Reading an antibody interface on the sulfur carrier protein ThiS

The surface covered on this Gemmatimonadota ThiS runs across neighbouring strands, where valines lie beside glutamates, and extends over nearby loops to a phenylalanine and a glycine-rich tail. The binder is an antibody Fv, numbered sequentially along each chain rather than by an antibody scheme.

Target: MSGDKAQDPGTGVEERGDGTGDGDGNEVLLRVNGQDRRIPAGTTVAGLLASLELVPGMVVVERNREIVDRSRYVEVELEPGDVLELVHFVGGG

Starting design: VH: DVQLQQSGAELVRPGASVKLSCKASGYTSAILIIHWVKQTPVHGLEWIGAILVALGENAYSQKFKGKATKTADKSSSTAYMELRSLTSEDSAVYYCTIPLLGTNYLAYWGQGTLVTVSS VL: DIVMTQSPKSMSMSVGERVTLSCKASENIGNKLSWYQQKPEQSPKLLIYGASNRYTGVPDRFTGSGSATDFTLTLSSVQAEDLADYYCGQGSGSLHTFGAGTKLELK

Backbone model:
Amino acid sequence: MSGDKAQDPGTGVEERGDGTGDGDGNEVLLRVNGQDRRIPAGTTVAGLLASLELVPGMVVVERNREIVDRSRYVEVELEPGDVLELVHFVGGG
Amino acid sequence: DVQLQQSGAELVRPGASVKLSCKASGYTSAILIIHWVKQTPVHGLEWIGAILVALGENAYSQKFKGKATKTADKSSSTAYMELRSLTSEDSAVYYCTIPLLGTNYLAYWGQGTLVTVSS
Amino acid sequence: DIVMTQSPKSMSMSVGERVTLSCKASENIGNKLSWYQQKPEQSPKLLIYGASNRYTGVPDRFTGSGSATDFTLTLSSVQAEDLADYYCGQGSGSLHTFGAGTKLELK
């Protein structure tokens, strides 16, 4: 399905023209720390962390067996079927 | 079956430096955090620090800042710890250890490396 | 830093006796406590995590309990192979501290 979308170049998420979002077509299913989780399509790693009330500087993210660099949390969009491990680790010194 | 293989015993003189290694095998997560722990009869177990191998990010106990420097080689899943300006206080067994994924419970331990600093 | 205080410092026991070891944290750590066993000439081994969960392969005679600041490790019936040093530890914010240990000796 393609829905009725108002498109804006430079955005990854489209809104329906009637002002409401519907159904599973607007969500992606992830596996986070071994548990299923649904989030809106277009959500970034940073958005996932915010939805879980996690501080990005305190969490290391593995996506599909690769580390996501902390500088890329705001740009990496999550895709259906992504497997994530979120681990608390504060580098410092 | 996660295993940690540490480098062999070191006999070194005061003022020198030593570089210890810890190679992880059987660990499948990209989030490999290797901790270092010092053990002496006087002080028991003392945490030195940890390193996230993939990114080289370090955490240090304040006591060991300036004494210990940790590095890692992602391609070989190996962590290194260099101890500088050695004194008799640095004579100890040094362990590397890995927590259960997602926790700080230290589940996997290397065999330990004995460092003896003698004049 | 969170100070972990263990008691007693050492004890001598006969096979079959019940043993209780204490560990107190200087501030509330919830249930984020581990117990470690170290036999002579060996590396530490994780016994208990999360205050009360036995790690893989740990006999059920080992029981961890407590929360917040007061924790105990109980051996219901000490065996000869339990001769070891026992340490508690915590790892808040990736910063670890350990108790000074309890030495368990068999008579």

All structures and binding outcomes here are computed, with no experiment to back them. Each step mutates the current lead, the best design so far, and is compared with it.

Q: Heavy-chain Gly102, in CDR-H3, only grazes target Val87. What does G102S do?

A: It is expected to help, and joins the current lead. Ser102 hydrogen-bonds to target Glu85, so the gain probably comes from placing a small hydroxyl donor beside a carboxylate.

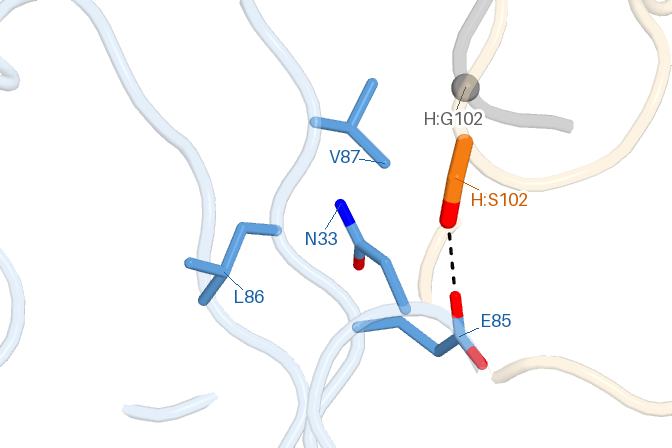
Heavy-chain G102S near target Glu85 and Val87, with the old side chain gray, the new one orange and target residues blue. Here and below, any dashes link polar atoms that lie close in one sampled model; some don't hold up in repeat predictions, and the text doesn't count them.

Q: Heavy-chain Leu52, in CDR-H2, packs against target Val60 and Phe89, and heavy-chain Leu101 against target Glu85. How does L52I + L101V fare?

A: No real change is expected, so the lead stands. Ile52 keeps Phe89 but leaves Val60, and Val101 hardly reaches Glu85. New packing on Phe89 by heavy-chain Ala50 and Glu57 may offset these losses.

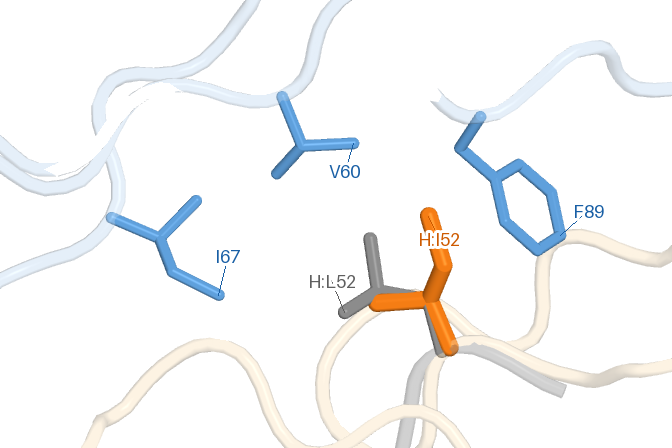
Heavy-chain L52I with target Val60, Ile67 and Phe89.

Q: Heavy-chain Ala30, in CDR-H1, lies against target Glu62 and Glu66, its backbone hydrogen-bonded to Glu62. With Leu101 still on Glu85, what follows from heavy-chain A30D + L101F?

A: The pair is expected to hurt badly, and no reliable bound arrangement emerges. An aspartate beside two glutamates could be repelled, or the phenylalanine could crowd the interface; this step cannot separate the two.

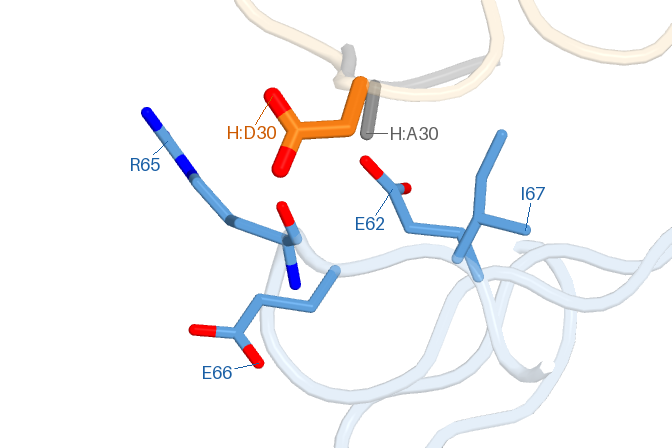
Heavy-chain A30D laid onto the earlier pose, near target Glu62 and Glu66.

Q: Heavy-chain Glu57 forms a salt bridge with target Arg70, while light-chain Ser92, in CDR-L3, has no lasting contact. What about heavy-chain E57K + light-chain S92D?

A: This is expected to help greatly, and both mutations enter the lead. Lys57 gives up the bridge and brushes target Phe89, Gly91 and Gly92. Asp92 packs on target His88 and hydrogen-bonds to it through its own backbone, while heavy-chain Asn104 gains a bond to the His88 backbone. Holding His88 from both chains plausibly outweighs the lost bridge, though neither mutation can be credited from this step alone.

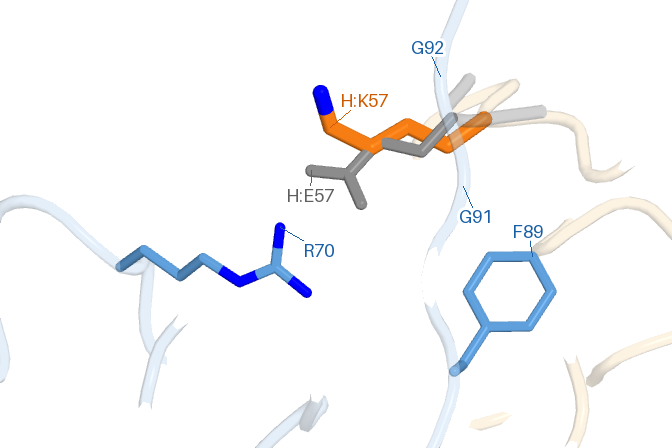
Heavy-chain E57K with target Arg70, Phe89, Gly91 and Gly92.

Q: Heavy-chain Asn104 now hydrogen-bonds to the backbone of target His88. What happens with N104Y?

A: Tyrosine here is expected to hurt. It loses that bond and merely grazes target Gly3, and light-chain Asp92 stops packing on His88. The short amide probably reaches the backbone in a way a long aromatic side chain cannot.

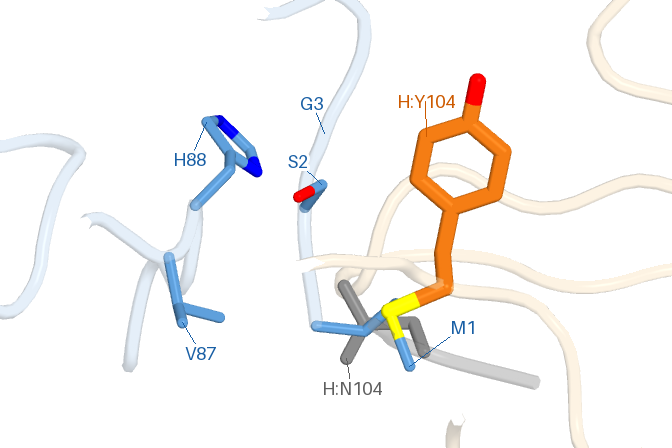
Heavy-chain N104Y with target Gly3, Val87 and His88.

Q: Heavy-chain Ser29 hydrogen-bonds to target Glu62. How does S29Y compare?

A: It is expected to make little difference and is not kept. Tyr29 packs on target Glu62, Arg65 and Glu85, and heavy-chain Thr28 and Ile31 gain hydrogen bonds. However, Ile31 loses some packing and heavy-chain Asn104 loses its His88 bond, so the changes seem to cancel.

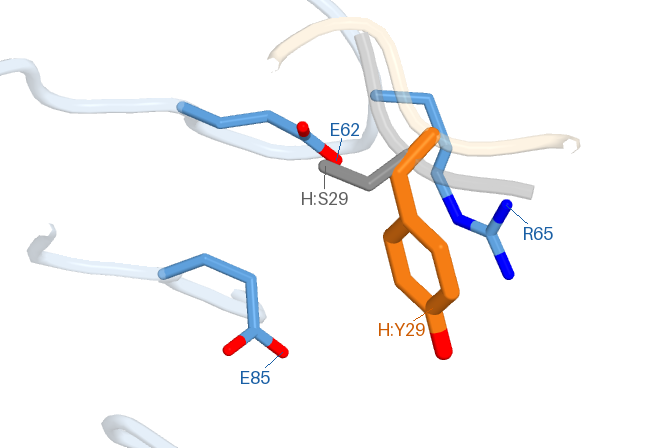
Heavy-chain S29Y with target Glu62, Arg65 and Glu85.

Q: Heavy-chain Asn58, in CDR-H2, shares a backbone-to-backbone hydrogen bond with target Gly92. What does N58S do?

A: Predicted binding stays about level, and the lead is unchanged. Ser58 makes the same bond, which needs no side-chain atoms.

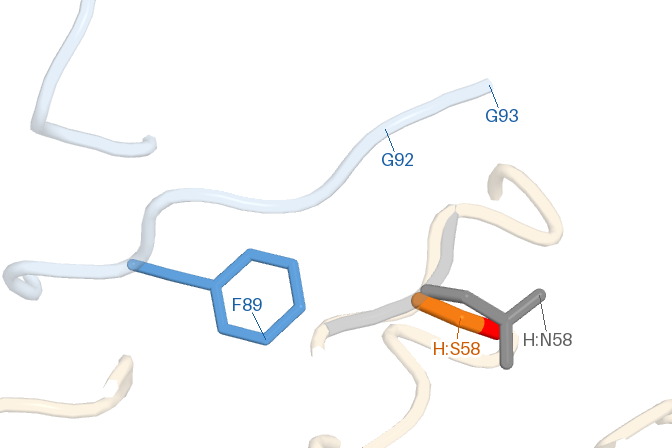
Heavy-chain N58S with target Phe89, Gly92 and Gly93.

Q: With heavy-chain Asn58 still bonded to the target Gly92 backbone, what does N58L do?

A: Leucine is expected to help, and is carried forward. The backbone bond persists, heavy-chain Tyr60 now packs on Gly92, and heavy-chain Lys57 packs on target Phe89, despite also nearing the like-charged Arg70. Leu58 adds no contact itself, so it may act by settling its neighbours against the tail.

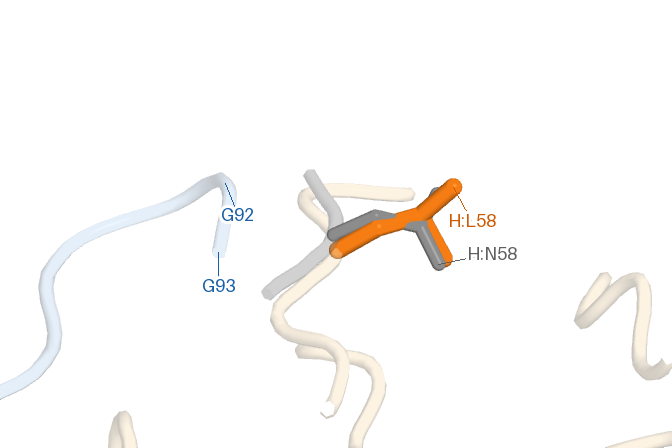
Heavy-chain N58L with target Gly92 and Gly93.

Q: Heavy-chain Thr28, in CDR-H1, makes only glancing contact with target Arg65. What comes of T28S?

A: It is expected to hurt severely, leaving no dependable pose. The contacts do not explain this. Threonine's methyl group might support the loop's shape, but that is conjecture.

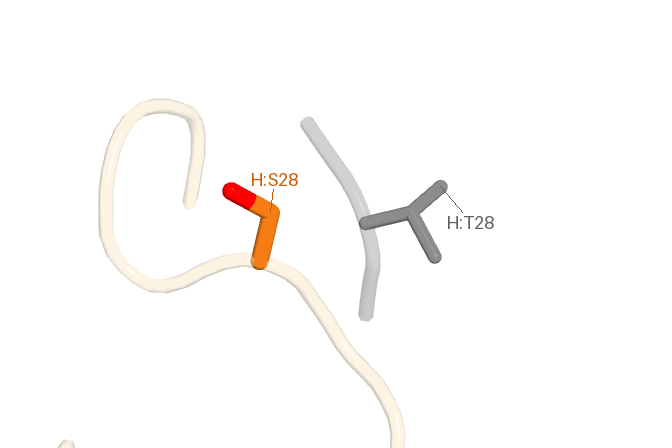
Heavy-chain T28S laid onto the earlier pose, with no target residue close enough to draw.

Q: Heavy-chain Leu101 now just brushes target Glu85, and light-chain Gly93 just brushes target His88 and Phe89. How does heavy-chain L101M + light-chain G93R fare?

A: Together they are expected to hurt. Met101 packs on Glu85, and Arg93 on target Met58, His88 and Val90, but light-chain Asp92 loses both its bond and its packing with His88. The long arginine may displace its neighbour, although the methionine could share the blame.

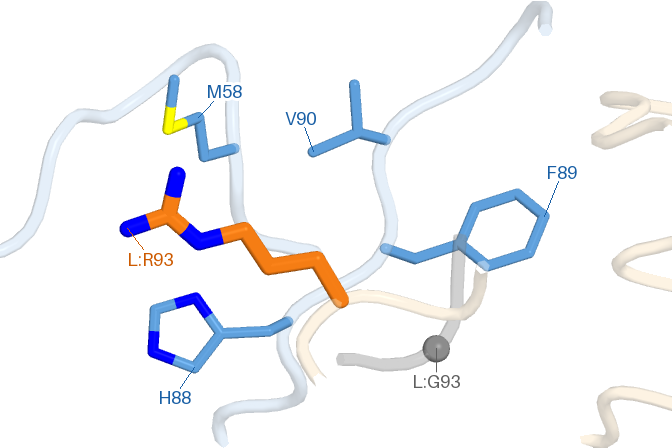
Light-chain G93R with target Met58, His88, Phe89 and Val90.

Q: Heavy-chain Leu52 rests on target Val60 and Phe89. What is the effect of L52F?

A: This mutation is expected to hurt a great deal. Phe52 keeps both contacts and adds target Ile67, yet heavy-chain Leu55 loses Ile67, Lys57 loses Phe89 and Ile31 loses target Val61. The ring is probably too bulky for this hydrophobic patch and pushes other binder residues away.

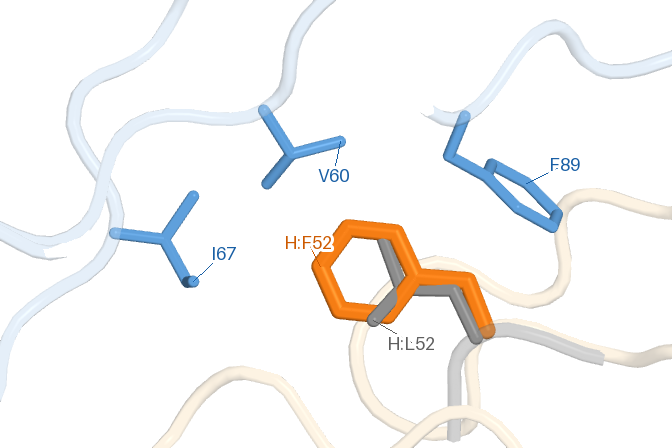
Heavy-chain L52F with target Val60, Ile67 and Phe89.

Q: Light-chain Asp92 packs on and bonds to target His88, while light-chain Gly93 skims His88 and Phe89. What about light-chain D92L + G93F?

A: The combination is expected to hurt. Leu92 finds no stable contact, Phe93 packs on target Met58 and Val90, and light-chain Ser94 trades its bond to the Val90 backbone for one to the His88 backbone. The added hydrophobic contact apparently fails to repay the loop's rearrangement, whichever mutation drives it.

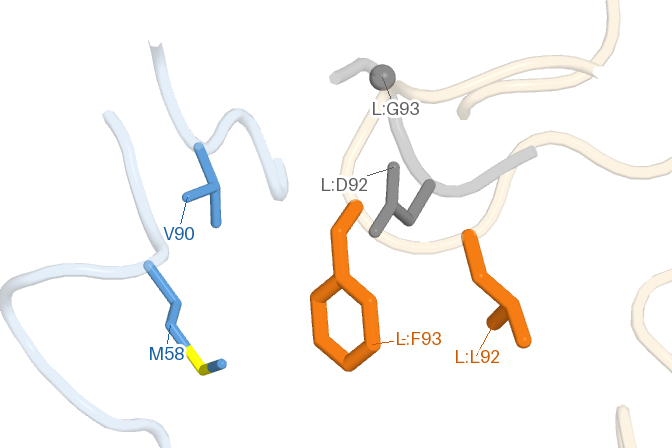
Light-chain D92L + G93F near target Met58 and Val90, with the old binder laid onto the new pose.

Q: Heavy-chain Leu52 sits on target Val60 and Phe89, and heavy-chain Lys57 on target Phe89 and Gly91, close to Arg70. What does L52M + K57Y bring?

A: It is expected to hurt. Met52 exchanges Phe89 for target Ile67. Tyr57 packs widely, on Val60, Arg70, Phe89 and the tail glycines, and hydrogen-bonds to target Asp69. But the pose shifts, and heavy-chain Tyr60 stops packing on the tail. Relieving the like-charge pairing seems not to compensate, though the two mutations' effects remain entangled.

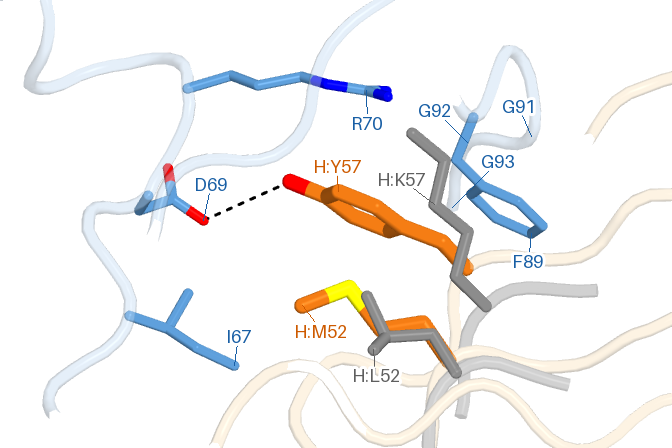
Heavy-chain L52M + K57Y with target Ile67, Asp69, Arg70, Phe89 and the tail glycines.

Q: Heavy-chain Ser102 hydrogen-bonds to target Glu85 and packs on target Asn33. What happens with S102Y?

A: The swap is expected to hurt. Tyr102 packs on target Lys5, Asn33, Gly34 and Glu85 but loses the hydrogen bond, even as heavy-chain Ser29 gains one to Glu85. Tyrosine's hydroxyl probably sits too far out to replace serine's.

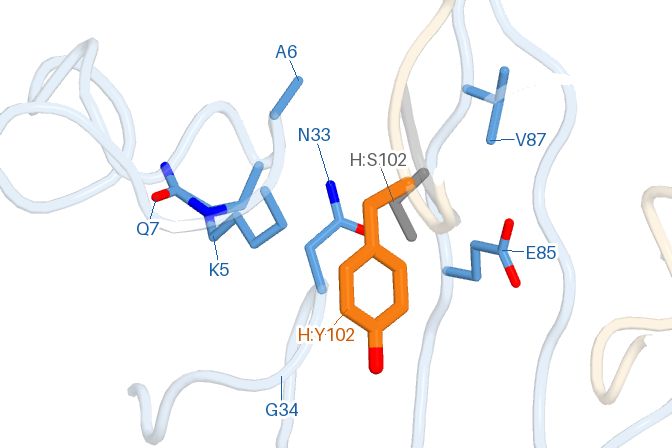
Heavy-chain S102Y near target Lys5, Asn33, Gly34 and Glu85, with the old binder laid onto the new pose.

Q: Light-chain Asp92 holds target His88 by packing and a backbone hydrogen bond. What does D92S, restoring the starting residue, do?

A: Reverting is expected to hurt. Ser92 has no lasting contact, and heavy-chain Asn104 also loses its His88 bond. This isolates a contribution from the aspartate, which may position both loops around His88. It does not reveal what heavy-chain E57K contributes.

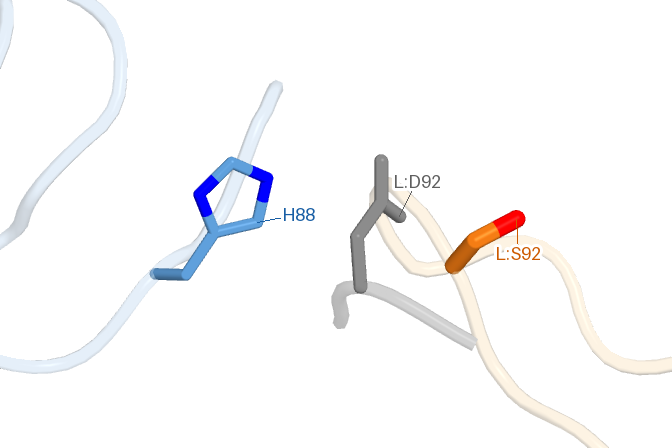
Light-chain D92S with target His88.

The best design overall carries heavy-chain E57K + N58L + G102S and light-chain S92D. Its interface is modelled with confidence, and it is predicted to bind far better than the start.

Final design: VH: DVQLQQSGAELVRPGASVKLSCKASGYTSAILIIHWVKQTPVHGLEWIGAILVALGKLAYSQKFKGKATKTADKSSSTAYMELRSLTSEDSAVYYCTIPLLSTNYLAYWGQGTLVTVSS VL: DIVMTQSPKSMSMSVGERVTLSCKASENIGNKLSWYQQKPEQSPKLLIYGASNRYTGVPDRFTGSGSATDFTLTLSSVQAEDLADYYCGQGDGSLHTFGAGTKLELK

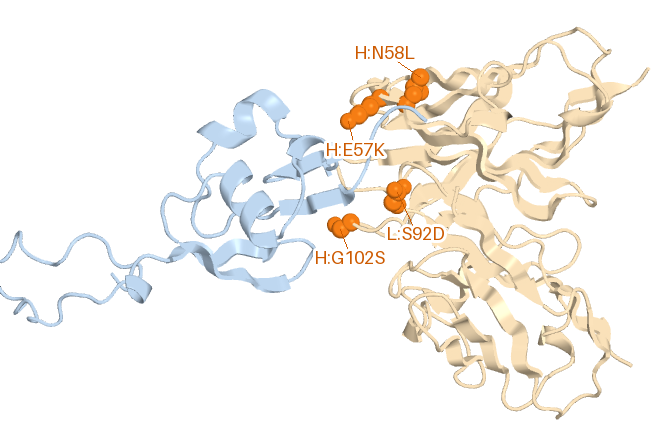
The final complex, with the target pale blue, the binder pale orange and side chains that differ from the start as orange spheres.

For this target, the predictions favor aliphatic side chains over the hydrophobic patch: heavy-chain Ile31 on target Val60 and Val87, Ile33 on Phe89, Leu52 on Val60 and Phe89, and Leu55 on Ile67. They favor short polar groups alongside it, with heavy-chain Ser102 at target Glu85, and heavy-chain Asn104 and light-chain Asp92 at His88. Heavy-chain Ser29 and the Ala30 backbone meet target Glu62, though tyrosine is tolerated at 29. The tail is held largely through its backbone, by heavy-chain Leu58 and Tyr60 and light-chain Ser94, while the salt bridge to target Arg70 appears dispensable.

The predictions argue against aromatic rings at heavy-chain 52, 102 and 104, and against serine at heavy-chain 28 or light-chain 92. An acid at heavy-chain 30 and bulk at light-chain 93 are also suspect, though both appear only in paired mutations. Overall, they favor side chains that fit without dislodging their neighbours, even when a larger one would touch more of the target.